# Side-chain swaps in a nanobody against a thioredoxin-like fold protein

The target was a thioredoxin-like fold domain-containing protein from Candidatus Saccharibacteria.

Target sequence: MRAVVIYKERSDHAREVDDYMRDYTRQTGKRLEVIDPDSRDGADFCRVYDVVEYPTILALSDDGQVLKQWRGRPLPVIGQVGYYG

Starting nanobody, numbered sequentially rather than by an antibody scheme: QLQLVESGGGLVQAGGSMRLSCAASGTISDDPVGWHRQAPGKQRELVARILGDTTKYDDSVKGRFTISRDNTKNTVYLQMNSLKVEDTAVYYCAALRLRFSSSGLSFTLYWGQGTQVTVSS

A model of the two together, with the target as the first chain:
């Protein structure tokens, strides 16, 4: 299981997400993977996974299945995401 | 490396049916697969996708289109029923492959060449 965050680095939510990722690593010892929805590859990912709101956190299985999704703000409690990875 | 080949497109009268196939050169049983379409002068749009046991459809095609997967043939299908003139487009299949490594998340979206679907009144 892996957790990924989709957010825009040049947005009003970027600072909050950056702080969240830092706290996530501090508390869990794990790193949230980042997808940039404005990149070519990130836009394609968002189309396939139906990500239309930012920030979004996805918990993914090793096979890429969506186990849990948190759309928008507020960002979820770190322990909830850390359960998945 | 993964190659996707669409087939099954062509000309069909409105109200008719058509089945598109997307054959993969390798195993795609765990990969998310989507059907996209692009009509002239419009952006490419996701029509349907299959992700494990779940499917999702654009509202414009719900109840008319069905996506399915045959893992023994590495093939994904789009069954299109009750076709309308506005369904006219080039249809593309795409498979997304994720890799988690020490250098971070990477993913590749593999696209087919597209198949033309033309719905005449």
């Amino acid at each position: 299981m892996r957790a990924v965050v989709i957010y825009k680095e040049r947005s009003d939510h970027a600072r909050e997400v950056d702080d969240y990722m830092r706290d996530y690593t501090r508390q869990t010892g794990k790193r949230l993977e980042v997808i940039d929805p404005d990149s070519r590859d990130g836009a394609d990912f968002c189309r396939v996974y139906d990500v239309v709101e930012y920030p979004t956190i996805l918990a993914l299985s090793d096979d890429g299945q969506v186990l849990k999704q948190w759309r928008g703000r507020p960002l979820p409690v770190i322990g909830q995401v850390g359960y998945y990875g | 490396q993964l190659q996707l080949v669409e087939s099954g497109g062509g000309l069909v009268q409105a109200g008719g049916s058509m089945r598109l196939s997307c054959a993969a050169s390798g195993t795609i049983s765990d990969d998310p697969v989507g059907w996209h379409r692009q009509a002239p002068g419009k952006q490419r749009e996701l029509v349907a996708r299959i992700l494990g046991d779940t499917t999702k459809y654009d509202d414009s095609v719900k109840g008319r289109f069905t996506i399915s997967r045959d893992n023994t043939k590495n093939t994904v299908y789009l069954q299109m029923n009750s076709l309308k003139v506005e369904d006219t487009a080039v249809y593309y299949c795409a498979a997304l492959r994720l890799r988690f490594s020490s250098s971070g998340l990477s993913f590749t979206l593999y696209w087919g060449q597209g198949t033309q679907v033309t719905v005449s009144s």

All structures and outcomes described here were computed, and none was measured in an experiment.

## L105N

The first mutant replaced L105 in CDR3, which lay against target E33 and I35 and made a backbone hydrogen bond to E33. The swap was predicted to destabilize the complex relative to the starting design, which remained the reference, meaning the best design so far. The mutant could not be placed reliably, perhaps because a polar amide is a poor partner for target I35.

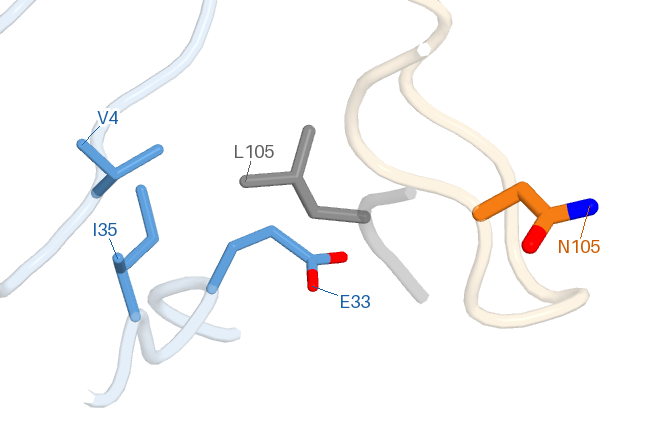
L105N is shown with target V4, E33 and I35, with the old side chain gray, the new one orange and target residues blue. Here and below, any dashes link polar atoms that lie close in one sampled model; the text follows the consensus of the predictions, so the two can differ.

## G104I

The neighbouring CDR3 residue, G104, only grazed target E33. Isoleucine in its place diminished predicted binding and left the binding geometry uncertain. So marginal a contact does not explain the loss, although the loop may have needed glycine's flexibility or small size.

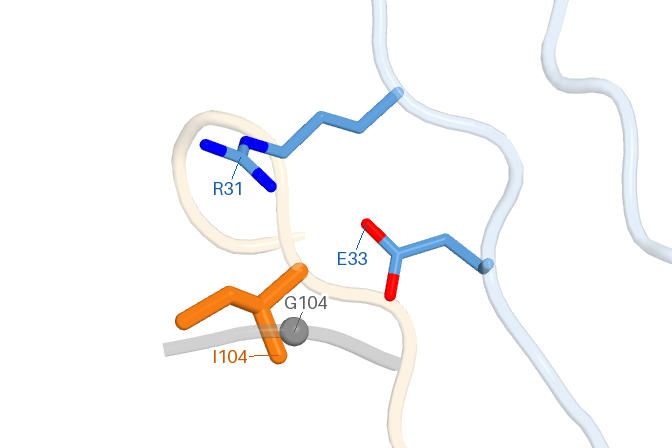
G104I is shown with target R31 and E33.

## L51V

In CDR2, L51 rested on target Y49 and Q65 and was shortened to valine. This mutant was predicted to be worse than the reference. No dependable arrangement emerged, but valine, being a carbon shorter, may have reached the target's tyrosine ring less well.

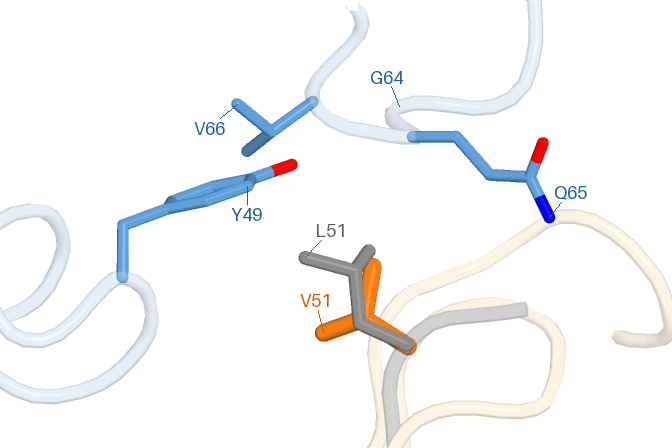
L51V is shown with target Y49, G64, Q65 and V66.

## L51P and L109D

Proline replaced binder L51, beside target Y49 and Q65, while aspartate replaced CDR3 L109, which touched target D44. Together they destabilized the modelled complex, and its geometry was unresolved. Proline might have distorted CDR2, and aspartate might have been repelled by target D44, but their effects could not be separated.

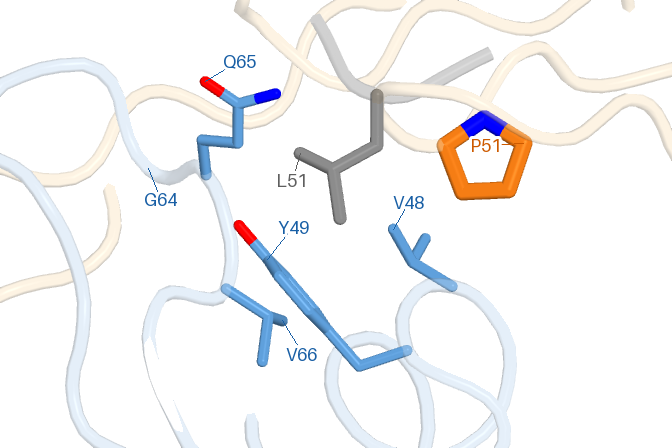
L51P is shown with target V48, Y49 and Q65.

## F107E

Binder F107, whose ring lay across target I35, D41, G42 and F45, became glutamate. Predicted binding was diminished, and the new contacts could not be assigned. A carboxylate was probably ill suited to a largely nonpolar patch bordered by an aspartate.

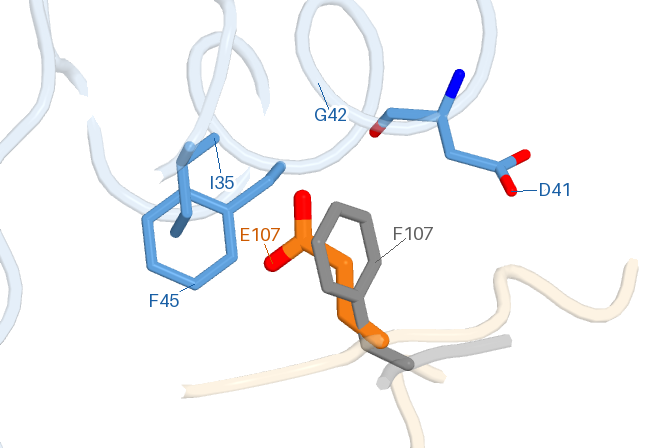
F107E is overlaid on the earlier design's pose, with target I35, D41, G42 and F45.

## L105T

Threonine was tried in place of binder L105, next to target E33 and I35. The prediction ranked it below the reference and offered no trustworthy placement. As with asparagine, a smaller and more polar side chain probably gave the target too little nonpolar surface.

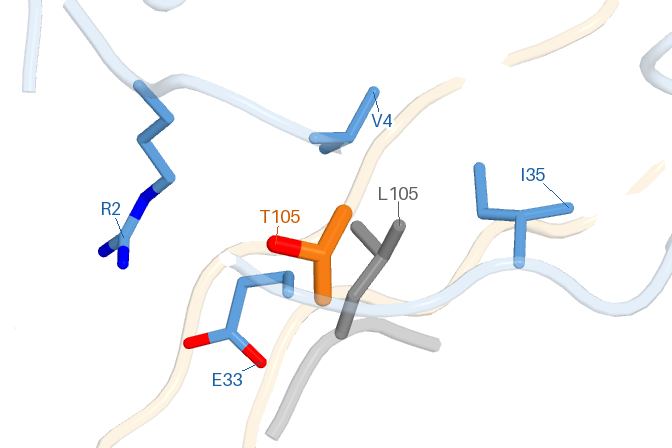
L105T is shown with target R2, V4, E33 and I35.

## D30Y

In CDR1, D30 sat against target D63, bringing like charges together. Swapping it for tyrosine was predicted to stabilize the complex, and the mutant became the reference. Y30 contacted target D63 and Q65, with a backbone hydrogen bond to Q65, while binder L51 lost its contact with that glutamine. Either relief of repulsion or the added contact could have helped in this setting.

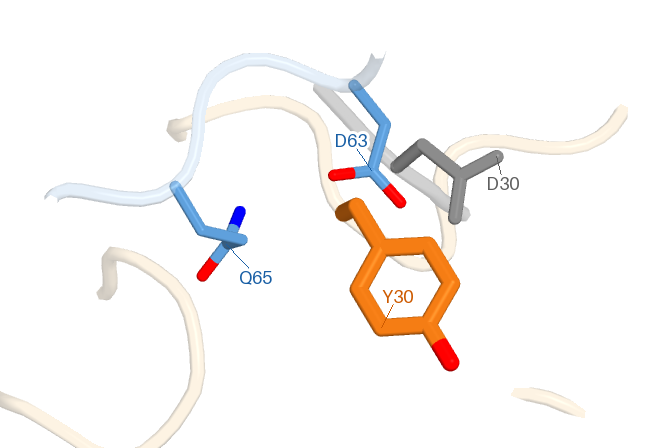
D30Y is shown with target D63 and Q65.

## L105F

Binder L105, still against target E33 and I35, was enlarged to phenylalanine. Predicted binding was enhanced, and the swap was carried forward. F105 lost the backbone hydrogen bond but kept both neighbours and also reached target V4. Together with the asparagine and threonine results, this suggested that the site rewarded hydrophobic bulk.

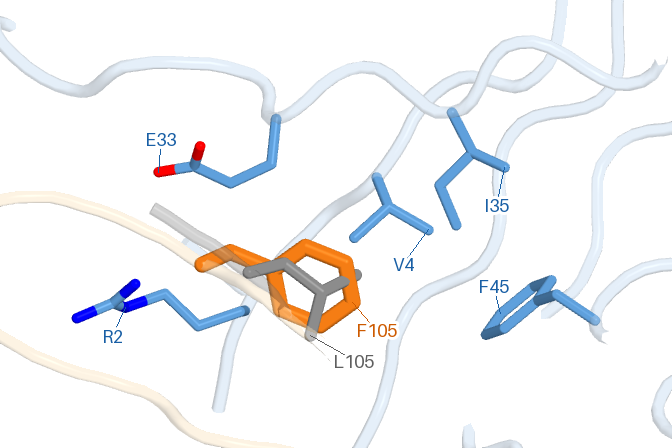
L105F is shown with target V4, E33 and I35.

## R49Y

Binder R49 in CDR2, which donated a hydrogen bond to the backbone of target V48, became tyrosine. The computed result was far worse than the reference, and no reliable pose was obtained. Losing that bond may have been costly with these particular neighbouring residues, but the cause remained uncertain.

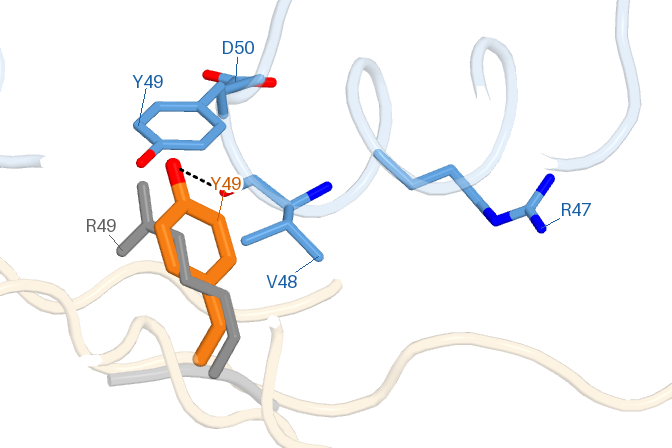
Binder R49Y is shown with target R47, V48, Y49 and D50.

## F107E in the Y30, F105 background

Glutamate again replaced binder F107, which now contacted target I35, D41 and F45. The swap was predicted to destabilize the complex severely, and the nanobody had no well-defined position. The gains at binder positions 30 and 105 apparently could not offset exchanging this ring for a charge near target D41.

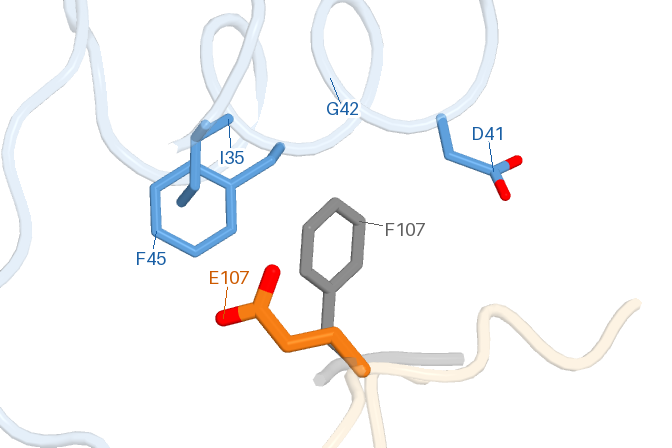
F107E is superimposed on the earlier design's pose beside target I35, D41, G42 and F45.

## L109F

Binder L109, which leaned on target D44, became phenylalanine. Modelled binding was enhanced, making this mutant the reference. F109 spread along the target helix over D41, D44, F45 and V48. Binder P32 and L96 lost contact with target V48, and binder Y30 lost its hydrogen bond to Q65, but the ring's broader coverage seemingly outweighed those losses.

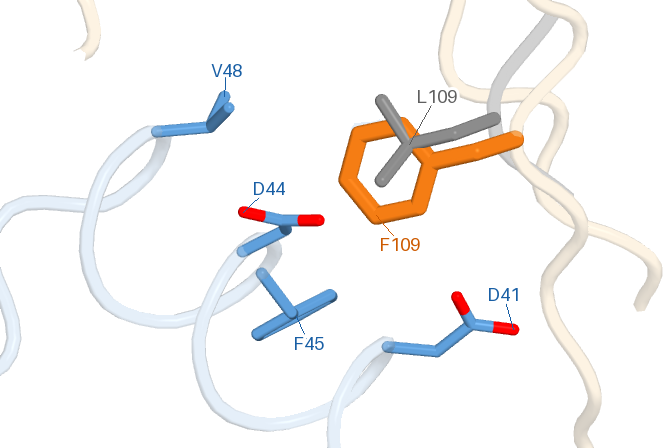
L109F is shown with target D41, D44, F45 and V48.

## L51V and S101Q

This mutant changed binder L51, which touched target Y49, and binder S101, which made a backbone hydrogen bond to target R2. It was predicted to be worse than the reference. Q101 kept the bond, whereas V51 only brushed target V48, Y49, G64 and Q65. Looser packing was a plausible cause, since L51V alone had also ranked lower, though S101Q was never tested separately.

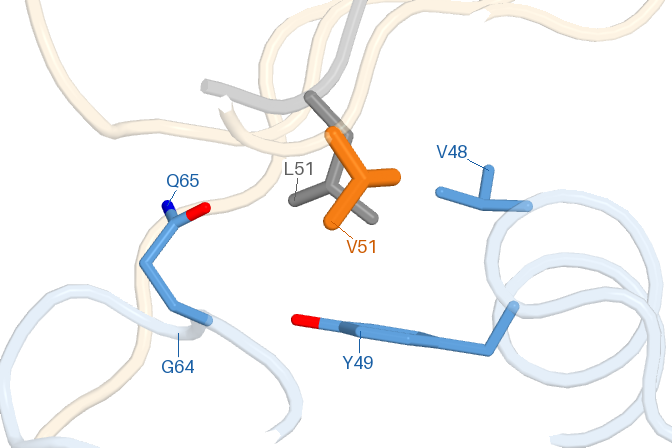
L51V is shown with target V48, Y49, G64 and Q65.

## Y30D

Binder Y30, by now resting only on target D63, was returned to aspartate. The predicted stability of the complex was essentially unchanged, and the reference kept tyrosine. D30 again placed its charge against target D63, so that repulsion seemed tolerable here. Tyrosine's earlier advantage may have faded when its contacts with target Q65 disappeared.

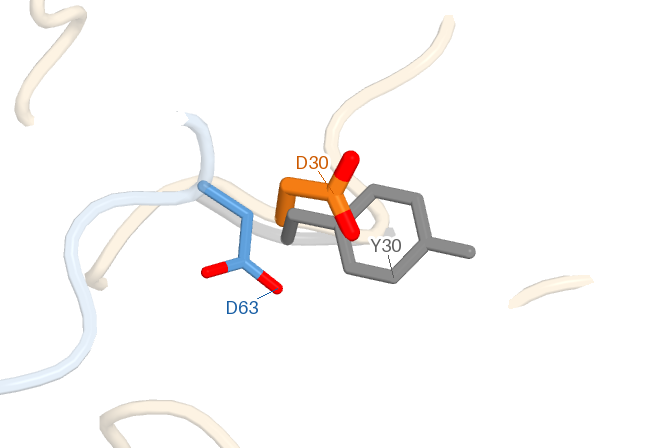
Y30D is shown with target D63.

## L96D

Aspartate replaced CDR3 L96, which nestled against target F45 and Y49. Predicted binding was greatly diminished, and no credible geometry was found. The likely cost was burying a charge against aromatic rings, which would compensate poorly for the water it shed.

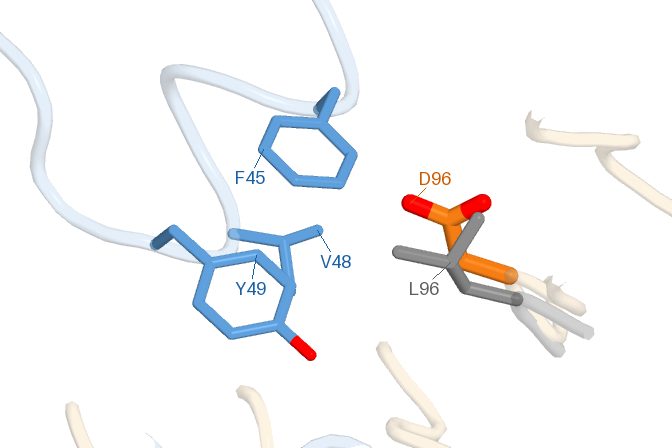
L96D is overlaid on the earlier design's pose, with target F45, V48 and Y49.

## F105L

Binder F105, now in contact with target V4, E33, I35 and L60, was returned to leucine. The prediction was far worse than for the reference. L105 retained target V4 and E33 but not I35 or L60, although binder P32 regained target V48. The larger ring probably spanned a hydrophobic patch that leucine could only partly cover.

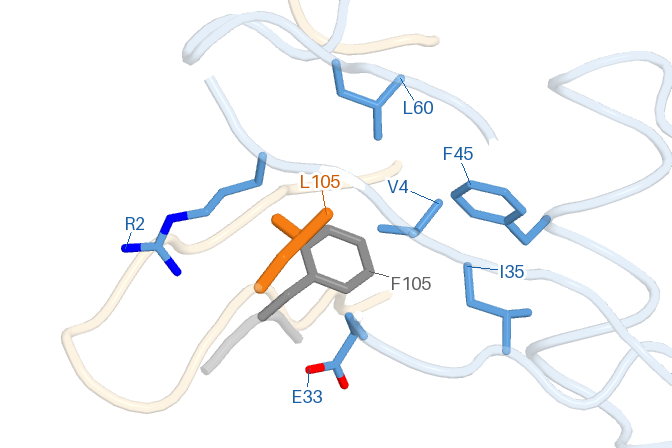
F105L is shown with target V4, E33, I35 and L60.

## R49Y and L51I

Binder R49, which touched target V48 and hydrogen-bonded to its backbone, became tyrosine, while binder L51, against target Y49, became isoleucine. The pair was predicted to stabilize the complex, and both swaps entered the reference.

The new tyrosine lay on target V48, and I51 met target V48 and Y49. Binder L46 also reached V48, and binder K56 gained hydrogen bonds to the backbone of target R47 and V48 while losing its packing against D50. Binder P32 and L96 lost contact with target Y49. The interface thus appeared to have resettled around the end of the target helix. R49Y alone had fared far worse, but before F109 was present, so the difference could reflect I51, F109 or both.

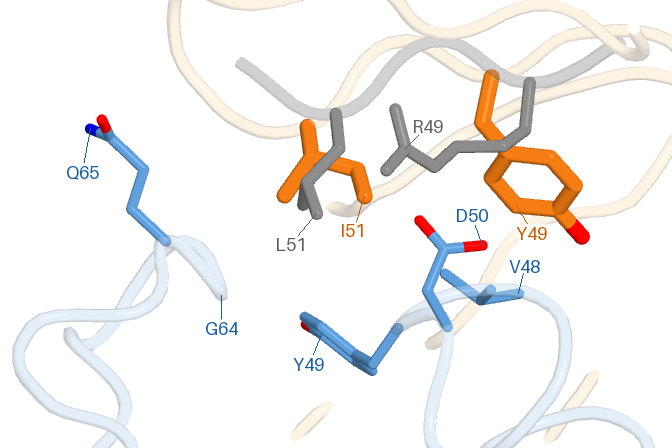
Binder R49Y and L51I are shown with target V48, Y49, D50, G64 and Q65.

## L98H

CDR3 L98, only loosely in touch with target F45, Y49, D63 and G64, became histidine. Computed binding was sharply diminished. H98 lay against target Y49 and hydrogen-bonded to it, but binder S101 lost its backbone bond to target R2. Accommodating the polar ring may have shifted the loop, costing more than the new bond supplied.

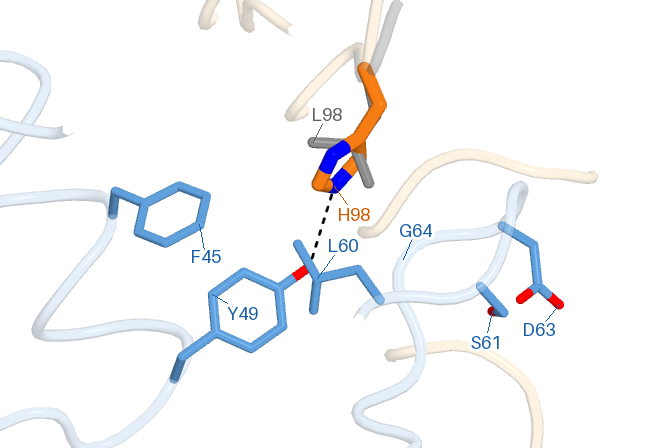
L98H is shown with target F45, Y49, D63 and G64.

## I51N

Asparagine replaced binder I51, which sat against target V48 and Y49. The mutant was predicted to be far worse than the reference. N51 traded that packing for a hydrogen bond to the backbone of target V48. Binder R44 lost its salt bridge to target D44, L46 its contact with target V48, and K56 its bond to target R47. New contacts from binder P32, L96 and L98 did not compensate, suggesting that nonpolar packing at position 51 helped seat this whole face.

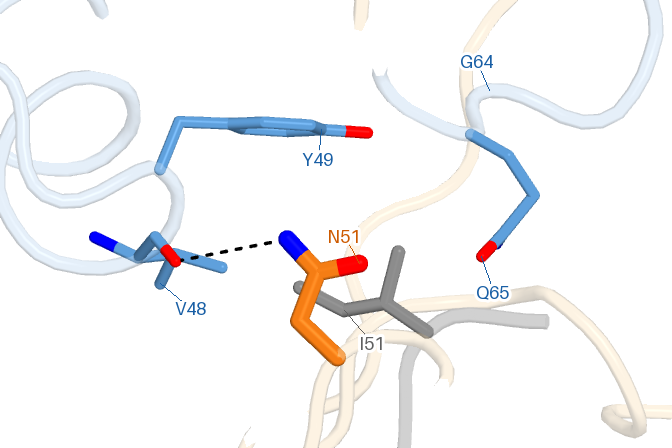
I51N is shown with target V48, Y49, G64 and Q65.

## Y30D and G52S

Binder Y30, which skimmed target D62 and D63, became aspartate, and binder G52, just within reach of target D63 and Q65, became serine. Modelled stability was about the same, and neither swap was kept. D30 touched target D63, S52 hydrogen-bonded to D63 and met Q65, and binder I51 gained target G64. These contacts were either of little value or offset by the neighbouring negative charges.

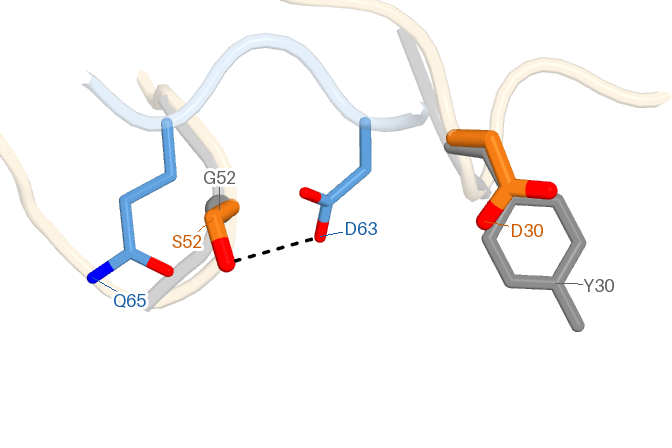
Y30D and G52S are shown with target D63 and Q65.

## The design carrying D30Y, R49Y, L51I, L105F and L109F

The best design overall combined these five swaps. It was predicted to be far better than the start, and its interface was modelled with confidence.

Final sequence: QLQLVESGGGLVQAGGSMRLSCAASGTISYDPVGWHRQAPGKQRELVAYIIGDTTKYDDSVKGRFTISRDNTKNTVYLQMNSLKVEDTAVYYCAALRLRFSSSGFSFTFYWGQGTQVTVSS

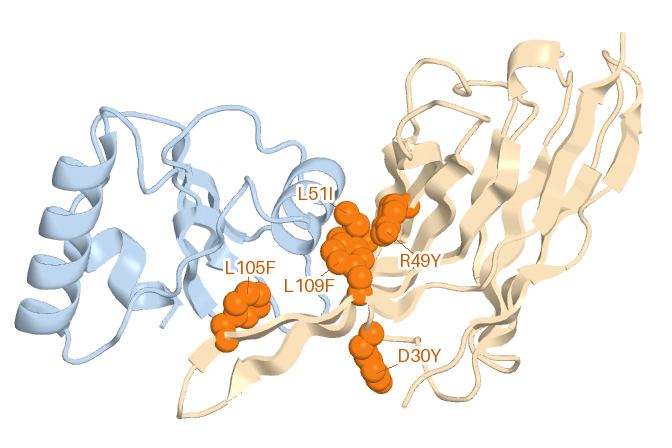
The whole final complex is shown with the target pale blue, the binder pale orange and side chains that differ from the start as orange spheres.

## What the predictions favored

Above all, the predictions favored aromatic side chains along CDR3. Binder F105 covered target V4 and E33, F107 bridged target I35 to D41 and F45, and F109 lay over target D44, F45 and V48. Phenylalanine outranked leucine at both 105 and 109. Nearby, leucine was preferred to aspartate at binder position 96, against target F45, and to histidine at 98. Binder F100, which was never varied, rested on target R2, S61 and D62, while S101 made a backbone bond to R2.

A second cluster surrounded target V48, which met binder L46, Y49 and I51. Position 51 favored a nonpolar side chain larger than valine, and tyrosine at 49 was favored only in the design that also carried I51 and F109. Salt bridges joined binder R44 to target D44 and binder K56 to target D50, and binder W111 also touched D44, though none of these was tested by a swap. Binder position 30 mattered little in the later designs.

The predictions argued against acidic residues at binder positions 96 and 107, small polar residues at 51 and 105, and isoleucine in place of G104. Overall, they favored covering the target's nonpolar patches with well-fitted hydrophobic side chains over trading that coverage for a hydrogen bond.